# Designing a minibinder against a Kitasatospora anti-sigma factor antagonist

The target is the anti-sigma B factor antagonist/stage II sporulation protein AA (anti-sigma F factor antagonist) of Kitasatospora sp. SolWspMP-SS2h.

Target sequence: MEVVHPPRELDWECGEDFAADLAAASLRGAVVVVDLSRTEFADSSALESLLVAHRRQQERGGRLVLAGPLRPVLRRLFHTAGTMEHFVFADDLAGALERVRAAG

Starting binder sequence: MIEEVRRLLEELRRRNPRAYRSLVETAREAYRALRRGEINEYEAVKAIGEEIESLGKKYRSVKRVLRAVNRAISDVFYAGGFEEMLRRVFGS

Structure prediction before any mutation:
């Protein structure tokens, strides 16, 4: 299990680093948890990186879990993109970790 | 929020007219497609964001302005006035 901690603002400038962090976590573990609790802004590039990571984990038989609490901006991003039902969410990092252990 | 988008676009136009024209063309194309129902608002903001990223990599001297434009447009998108902003700013 690997945990990624995105920055407060995820935009295209940070996006290469974020995508690299996700890819590295994917190589180290079947389950990747992204802790979005500190992220206050994200753009479409951030969402696309999460979708790529989600697909990658599915193809490897693993999982991607998005840990909240989600700021309203992020919830709106996921909602307007039609991806809310696409991802596995946890209320917070502790809940994400329990979810992973329970499944496992 | 719309006025900040205009201000930043004017700054971009002054500093790099080529980047400005490319971004405006992309935004106008996205707006027309959105209006025709060919894409949704997320697809439109995504297309604009991808162009901004491409331009920021190509025209490094205006990267900070382009980043600010991206933030201002994203803020409108989250506030729920995105199509109206596209109409008022790019819809001529």
């Amino acid at each position: 299990m690997e945990v990624v901690h995105p920055p407060r603002e995820l935009d295209w400038e940070c996006g290469e680093d974020f995508a690299a962090d996700l890819a590295a976590a994917s190589l180290r573990g079947a389950v990747v948890v992204v802790d979005l609790s500190r992220t206050e802004f994200a753009d479409s590039s951030a969402l696309e990186s999460l979708l790529v990571a989600h697909r990658r984990q599915q193809e490897r038989g693993g999982r991607l879990v998005l840990a909240g609490p989600l700021r309203p901006v992020l919830r709106r991003l996921f909602h307007t993109a039609g991806t809310m039902e696409h991802f596995v969410f946890a209320d917070d990092l502790a809940g994400a970790l329990e979810r992973v252990r329970a499944a496992g | 929020m719309i006025e900040e988008v205009r201000r930043l676009l004017e700054e971009l136009r002054r500093r790099n007219p080529r980047a400005y024209r490319s971004l405006v063309e992309t935004a106008r194309e996205a707006y027309r497609a959105l209006r025709r129902g060919e894409i949704n608002e997320y697809e439109a903001v995504k297309a604009i964001g991808e162009e901004i990223e491409s331009l920021g990599k190509k025209y490094r001297s205006v990267k900070r302005v382009l980043r600010a434009v991206n933030r201002a447009i994203s803020d409108v998108f989250y506030a729920g006035g995105f199509e109206e902003m596209l109409r008022r700013v790019f819809g001529s």

Every structure and binding outcome described here is computed rather than measured.

## Round 1: Y42M/A79G

In the binder's third helix, Tyr42 rests against target Ser44, Leu47, Leu77 and Ala81 and hydrogen-bonds to Glu48. Ala79, in its fourth helix, makes no lasting contact.

Y42M/A79G in the binder is predicted to weaken binding, so the starting design stays. No reliable bound arrangement emerges. Methionine lacks tyrosine's ring and hydroxyl, and glycine tends to loosen helices, so either swap could be responsible.

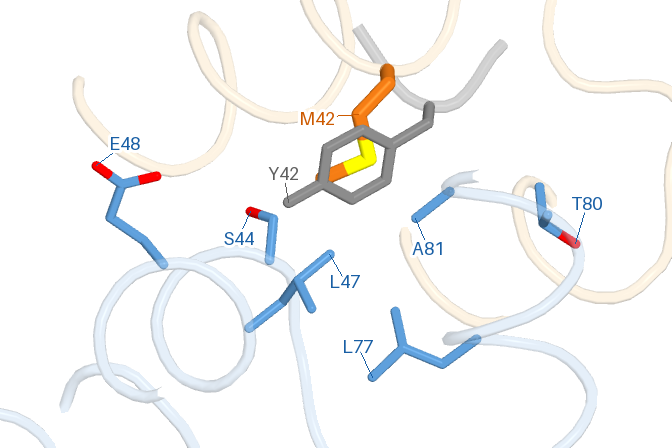
Y42M beside target Ser44, Leu47, Glu48 and Ala81, with the old side chain gray, the new one orange and target residues blue. These views use one predicted model apiece and draw its polar contacts as dashes; only those that persist from model to model count as bonds in the text.

## Round 2: E53A/D75L

Binder Glu53, in helix 3, touches target Trp12 and lies near the similarly charged Glu16. Binder Asp75, in helix 4, only grazes target Phe41.

On this prediction, E53A/D75L would make binding much stronger, and both swaps are carried forward. Ala53 still touches target Trp12, while Leu75 settles against target Phe41. Binder Arg67 gains contact with Trp12, although binder Tyr42 and Lys46 lose target Leu77 and Ser44, respectively. Relief of charge repulsion and better nonpolar cover for an aromatic ring may both contribute.

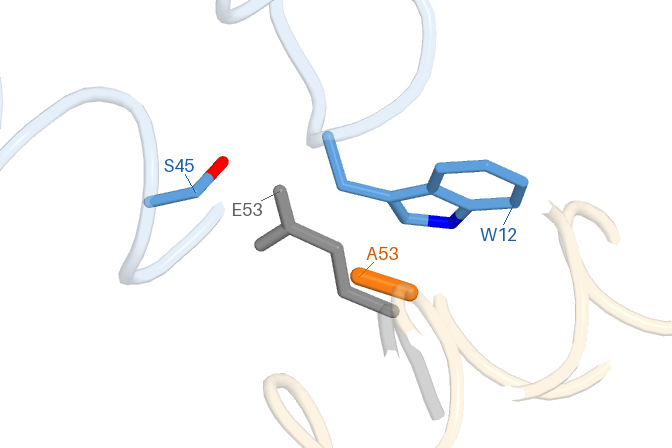
E53A beside target Trp12 and Ser45.

## Round 3: K46N/N70L

Binder Lys46, in helix 3, lies against target Glu48. Binder Asn70, in helix 4, touches target Trp12 and hydrogen-bonds to Asp43.

Versus the best design so far, the K46N/N70L variant is predicted to be a far weaker binder and is dropped. It cannot be placed on the target with confidence. Leucine may leave target Asp43 without a polar partner, while asparagine removes a positive charge beside Glu48.

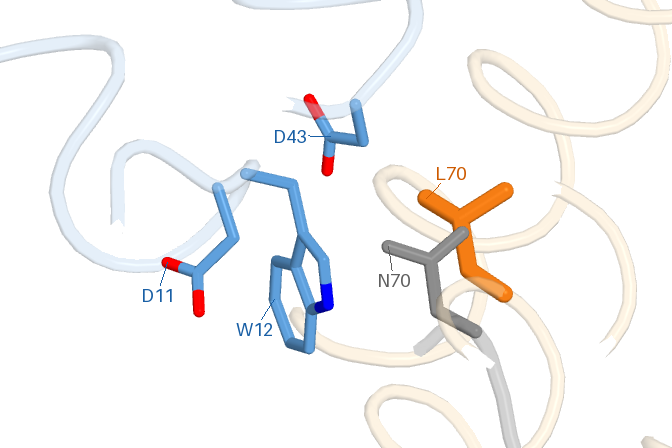
N70L beside target Asp11, Trp12 and Asp43.

## Round 4: K57R/R67K

Binder Lys57, in helix 3, forms a salt bridge with target Glu16. Binder Arg67, in helix 4, pairs with target Asp11 and touches Trp12 and Glu13.

K57R/R67K is predicted to leave binding about as it is, and is not adopted. Lys67 bridges to both target Asp11 and Glu13, but Arg57 gives up the Glu16 bridge, and binder Ile52 and Asn70 no longer rest on target Trp12. Keeping both positive charges may be enough, or the gains and losses may cancel.

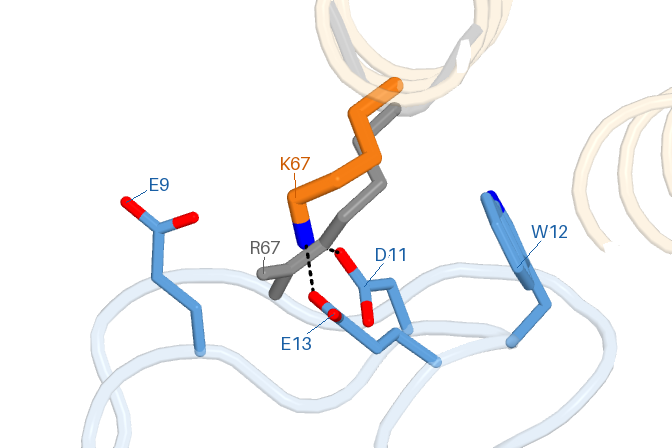
R67K beside target Glu9, Asp11, Trp12 and Glu13.

## Round 5: A53K/S74P

Both of these small binder residues meet aromatic rings: Ala53 touches target Trp12, and Ser74, in helix 4, touches target Phe41.

The prediction is that A53K/S74P would make binding much weaker, and the pair is discarded. There is no dependable complex to inspect. Proline lacks the backbone hydrogen needed within a helix and may distort helix 4, while lysine may crowd target Trp12.

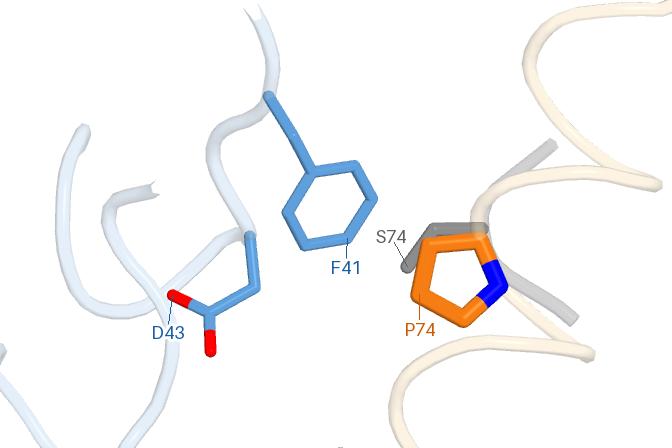
S74P beside target Phe41 and Asp43.

## Round 6: K57R/L75F/Y78F

Binder Lys57 pairs with target Glu16, and binder Leu75 covers target Phe41. Tyr78, in binder helix 4, nestles among target Phe41, Val73, Arg76 and Leu77 and hydrogen-bonds to the backbone of Ala42.

Against the best design so far, this variant is modelled as the weaker binder and is set aside. Phe78 keeps the packing but loses the hydrogen bond, and Phe75 additionally reaches target Val73. Arg57 has no stable partner, and binder Ile52 leaves target Trp12. The lost interactions plausibly outweigh the added nonpolar contact.

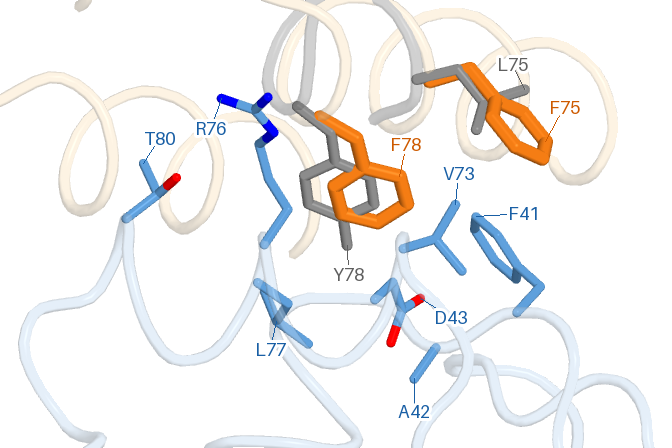
Y78F and L75F beside target Phe41, Ala42, Val73, Arg76 and Leu77.

## Round 7: K57I/R67Y

Binder Lys57 and Arg67 form salt bridges with target Glu16 and Asp11, respectively. Arg67 also lies along target Trp12 and Glu13.

K57I/R67Y in the binder is expected to weaken binding greatly and is not kept. Ile57 makes no steady contact, and Tyr67 retains only target Glu13. Binder Ile52 and Lys63 lose packing against target Trp12, though gains elsewhere include a hydrogen bond to it from the backbone of binder Gly49. Removing positive charges from an acidic patch is the likely cost.

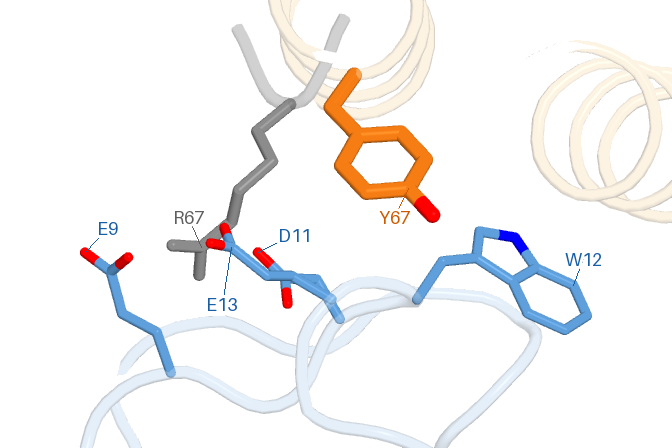
R67Y beside target Glu9, Asp11, Trp12 and Glu13.

## Round 8: Y42A/F77I

Binder Tyr42 contacts target Ser44, Leu47 and Ala81 and hydrogen-bonds to Glu48. Binder Phe77, in helix 4, leans on target Thr80.

On this prediction, Y42A/F77I would make binding far weaker, so neither swap survives. The binder's position becomes uncertain, as in round 1. This suggests that Tyr42 is an anchor, although neither round changes it alone, and the beta-branched isoleucine may also suit the helix poorly.

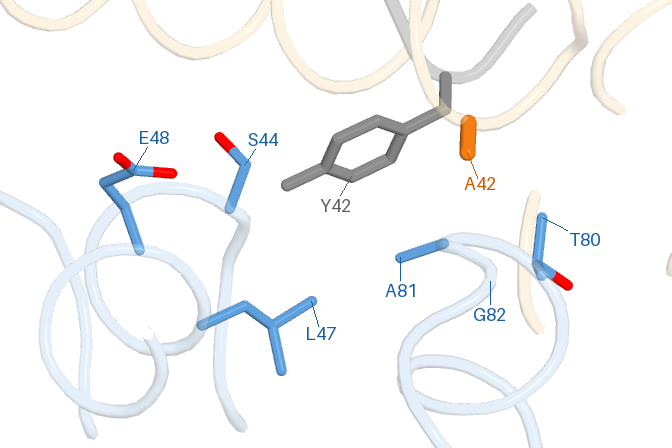
Y42A beside target Ser44, Leu47, Glu48 and Ala81.

## Round 9: V45A/R67K

Binder Val45, in helix 3, only brushes target Ser44. Binder Arg67 engages target Asp11, Trp12 and Glu13.

Compared with the best design so far, V45A/R67K is computed to be the weaker binder and is dropped. Ala45 still brushes Ser44, and Lys67 bridges to target Asp11 and Glu13, so the contacts do not explain the decline. R67K is tolerated alongside K57R in round 4, which points tentatively to V45A.

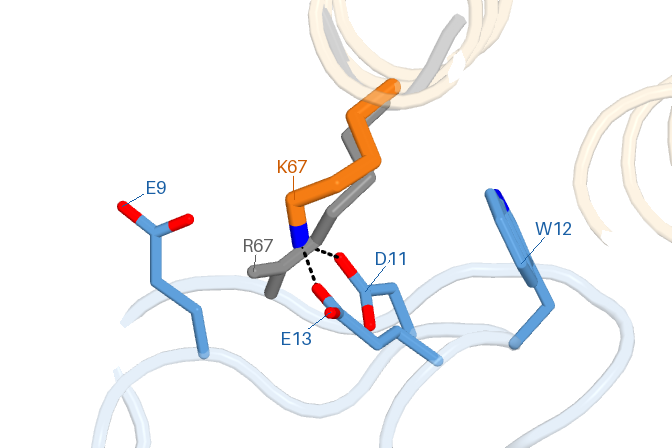
R67K with target Glu9, Asp11, Trp12 and Glu13.

## Round 10: K63N/L66F/Y78K

All three positions lie in binder helix 4. Lys63 touches target Trp12 and forms a salt bridge with Glu13, while binder Leu66 has no regular partner. Tyr78 fills the patch around target Phe41 and bonds to the Ala42 backbone.

Together the swaps are predicted to weaken binding sharply, and they are rejected. Asn63 hydrogen-bonds to target Trp12 and Glu13, and Phe66 reaches Trp12. Lys78 keeps the backbone bond but loses target Phe41 and Arg76, and binder Leu75 also leaves Phe41. The new contacts apparently cannot replace a salt bridge and aromatic packing.

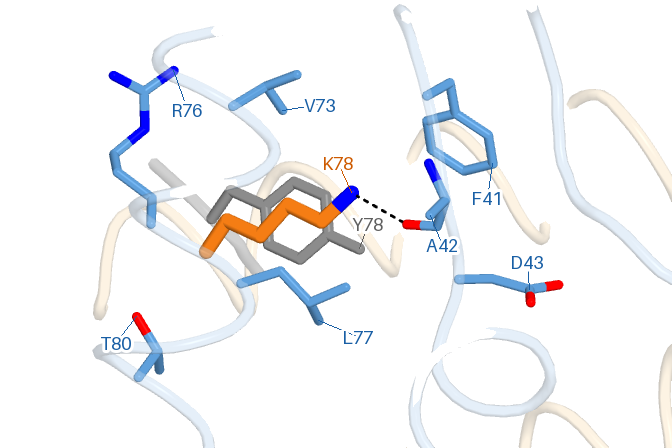
Y78K beside target Phe41, Ala42, Val73, Arg76 and Leu77.

## Round 11: A53R/K63D/Y78F

Binder Ala53 and Lys63 both touch target Trp12, and Lys63 also pairs with target Glu13. Binder Tyr78 offers its hydroxyl to the backbone of target Ala42.

As modelled, A53R/K63D/Y78F would make binding much weaker, and the best design so far stands. No trustworthy placement results. Each swap has a possible cost: arginine may crowd target Trp12, aspartate may repel Glu13, and phenylalanine cannot make the hydroxyl's hydrogen bond.

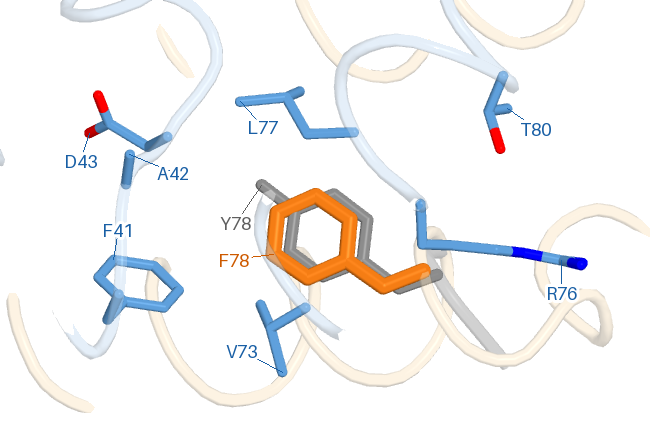
Y78F beside target Phe41, Ala42, Val73, Arg76 and Leu77.

## Round 12: K57N/S74Y/Y78W

Binder Lys57 pairs with target Glu16. Binder Ser74 and Tyr78 share target Phe41, with the tyrosine also reaching Ala42, Val73, Arg76 and Leu77.

Versus the best design so far, this variant is expected to be the weaker binder and is not retained. Tyr74 gains hydrogen bonds to target Ser44, but Asn57 loses the salt bridge and Trp78 loses target Phe41, Ala42 and Leu77. Binder Leu75 also parts from Phe41, suggesting that the larger rings disturb the fit around it.

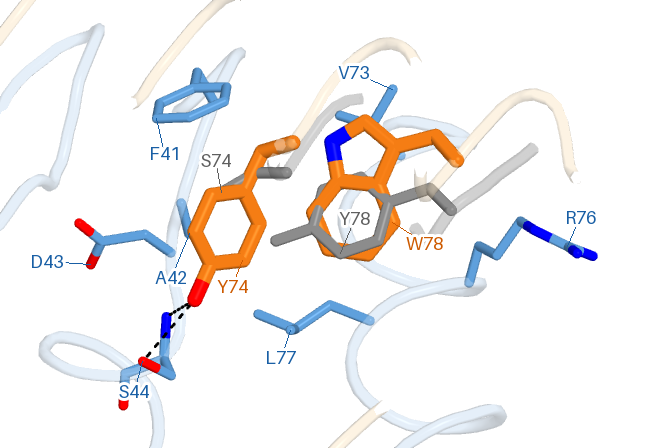
Y78W and S74Y beside target Phe41, Asp43, Ser44, Val73 and Arg76.

## Round 13: R71L/S74M

Binder Arg71, in helix 4, forms a salt bridge with target Glu9. Both it and binder Ser74 touch target Phe41.

R71L/S74M is predicted to weaken binding greatly and is discarded. The binder shifts on the target: Leu71 keeps Phe41, Met74 meets target Ser44 instead, and binder Tyr42 loses target Ser44, Leu47 and Glu48. Binder Lys63 and Arg64 find new salt bridges, to target Asp11 and Glu9. Losing the arginine or adding bulk at position 74 could drive the shift.

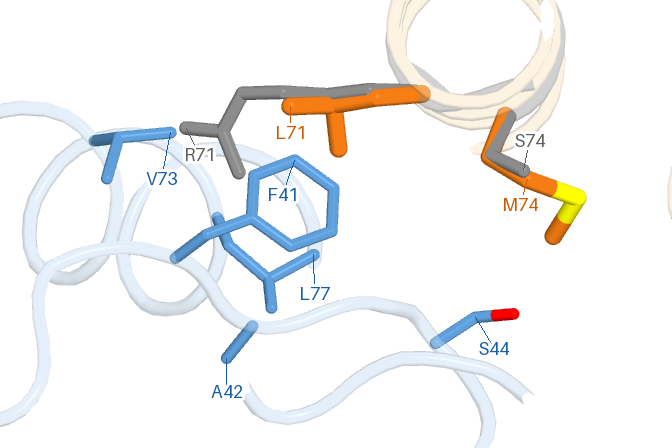
R71L and S74M beside target Phe41, Ala42 and Ser44, with the old binder laid onto the new pose.

## Round 14: K46Y/K63I/L75F

Binder Lys46 touches target Glu48, binder Lys63 meets target Trp12 and pairs with Glu13, and binder Leu75 covers target Phe41.

On this prediction, the three swaps would make binding far weaker, and none is kept. Tyr46 spreads over target Ser44, Ser45 and Glu48, and Phe75 adds target Val73, but Ile63 holds only Trp12. Binder Ile52 and Tyr78 lose packing with target Trp12 and Arg76, respectively. Extra ring contacts seem a poor exchange for lysines beside acidic residues.

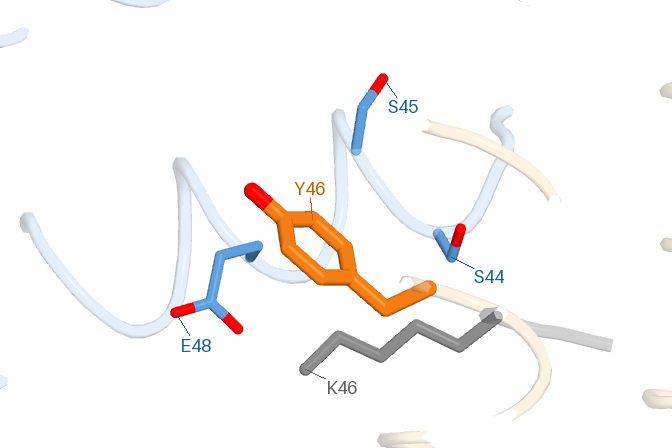
K46Y beside target Ser44, Ser45 and Glu48.

## Round 15: R67H/R71Q

Binder Arg67 and Arg71 form salt bridges with target Asp11 and Glu9 while resting on Trp12 and Phe41, respectively.

Relative to the best design so far, R67H/R71Q is computed to be a much weaker binder and is dropped. His67 hydrogen-bonds to target Asp11 and touches Glu13 but loses Trp12, and Gln71 keeps only target Phe41. Both bridges are gone, suggesting that this acidic loop needs positive charge and that polarity alone falls short.

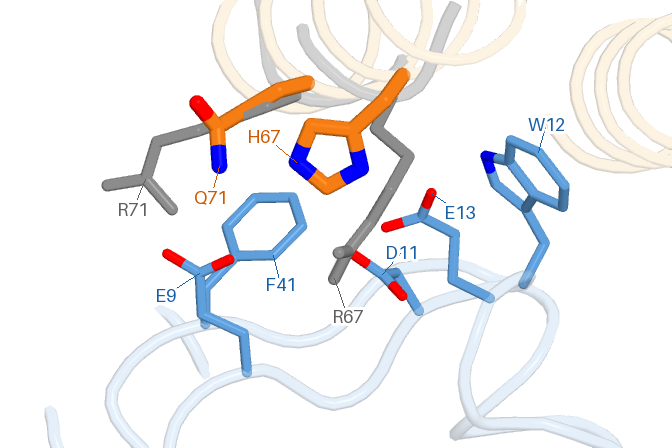
R67H and R71Q beside target Glu9, Asp11, Trp12, Glu13 and Phe41.

## Round 16: E41D/V45L/F77L

Binder Glu41, in helix 3, has no persistent target contact. Binder Val45 grazes target Ser44, and binder Phe77 lies against target Thr80.

E41D/V45L/F77L in the binder is predicted to strengthen binding greatly, and all three swaps are carried forward. The new residues have the same partners as the old, while binder Leu75 now also reaches target Val73. These contacts hardly explain so large a gain. Leucine favors helices more than valine does and might improve the binder's own packing, but no swap is tested alone.

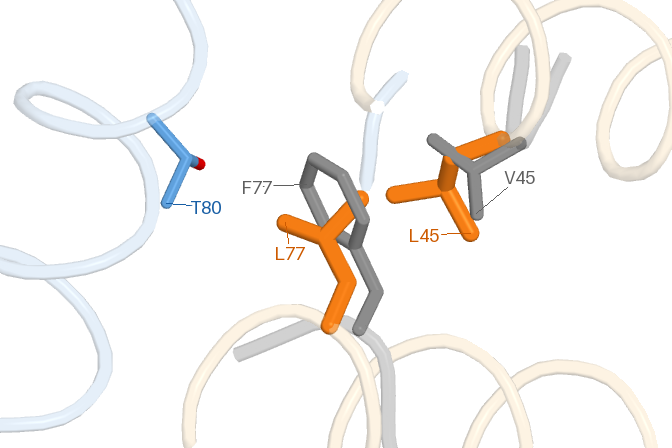
F77L and V45L, shown with target Thr80.

## Round 17: G56A/K57A/R67E

Binder Gly56, in helix 3, just reaches target Trp12, and binder Lys57 pairs with target Glu16. Binder Arg67 now bridges to both target Asp11 and Glu13.

On this prediction, G56A/K57A/R67E would make binding much weaker than in the best design so far, and it is rejected. Ala56 meets Trp12 more fully, but Ala57 loses its partner and binder Leu75 leaves target Val73. Glu67 forfeits its bridges and sits near target Glu13, so lost attraction and new repulsion probably dominate.

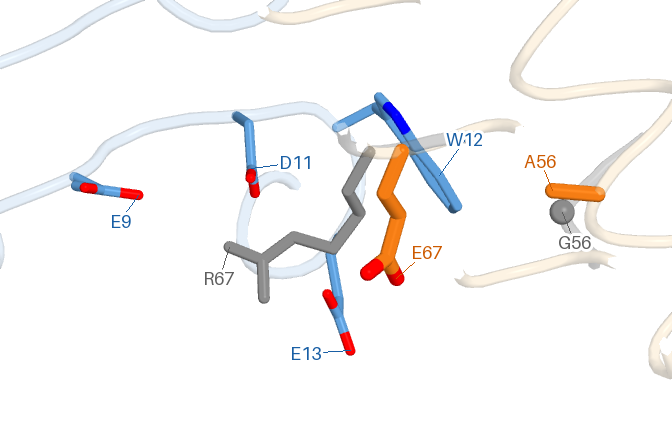
R67E and G56A beside target Glu9, Asp11, Trp12 and Glu13.

## The final design

The best design overall comes from round 16 and carries E41D/V45L/E53A/D75L/F77L. Its interface is modelled with confidence, and it is predicted to bind far more strongly than the starting design.

Final binder sequence: MIEEVRRLLEELRRRNPRAYRSLVETAREAYRALRRGEINDYEALKAIGEEIASLGKKYRSVKRVLRAVNRAISLVLYAGGFEEMLRRVFGS

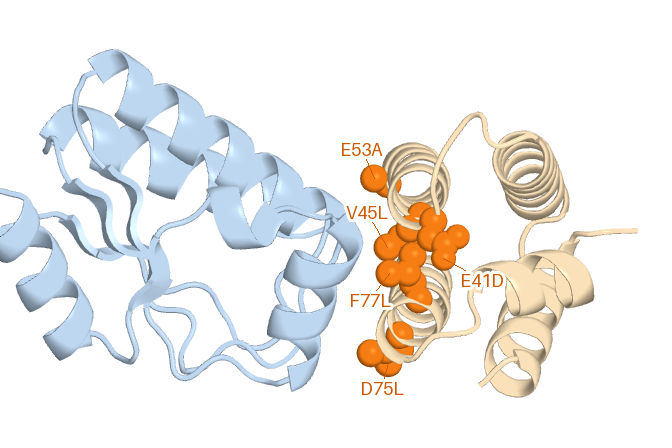
The final complex, with the target pale blue, the binder pale orange and side chains that differ from the start as orange spheres.

## What this target wants from a binder

The predictions favor positive charge facing target Glu9, Asp11, Glu13 and Glu16, supplied by binder Arg71, Arg67, Lys63 and Lys57. Lysine can also make the bridges at position 67, and the Glu16 bridge appears dispensable in one variant that keeps its charges. Around target Trp12, they favor binder Ile52, a small, uncharged Ala53, and Asn70, which also hydrogen-bonds to target Asp43.

At target Phe41 and Val73, the preferred binder residues are a nonpolar Leu75 and Tyr78, whose ring packs while its hydroxyl bonds to the target backbone, with a small Ser74 alongside. Binder Tyr42 similarly combines packing with a hydrogen bond to target Glu48, which also pairs with binder Lys46. Binder Asp41, Leu45 and Leu77 are favored as a set.

Because every round combines swaps, these individual preferences are inferences. The predictions disfavor variants that neutralize or reverse the interface's positive charges, replace Tyr42 or Tyr78, put long side chains at position 53, or introduce bulk or proline at position 74, even when new contacts appear in exchange.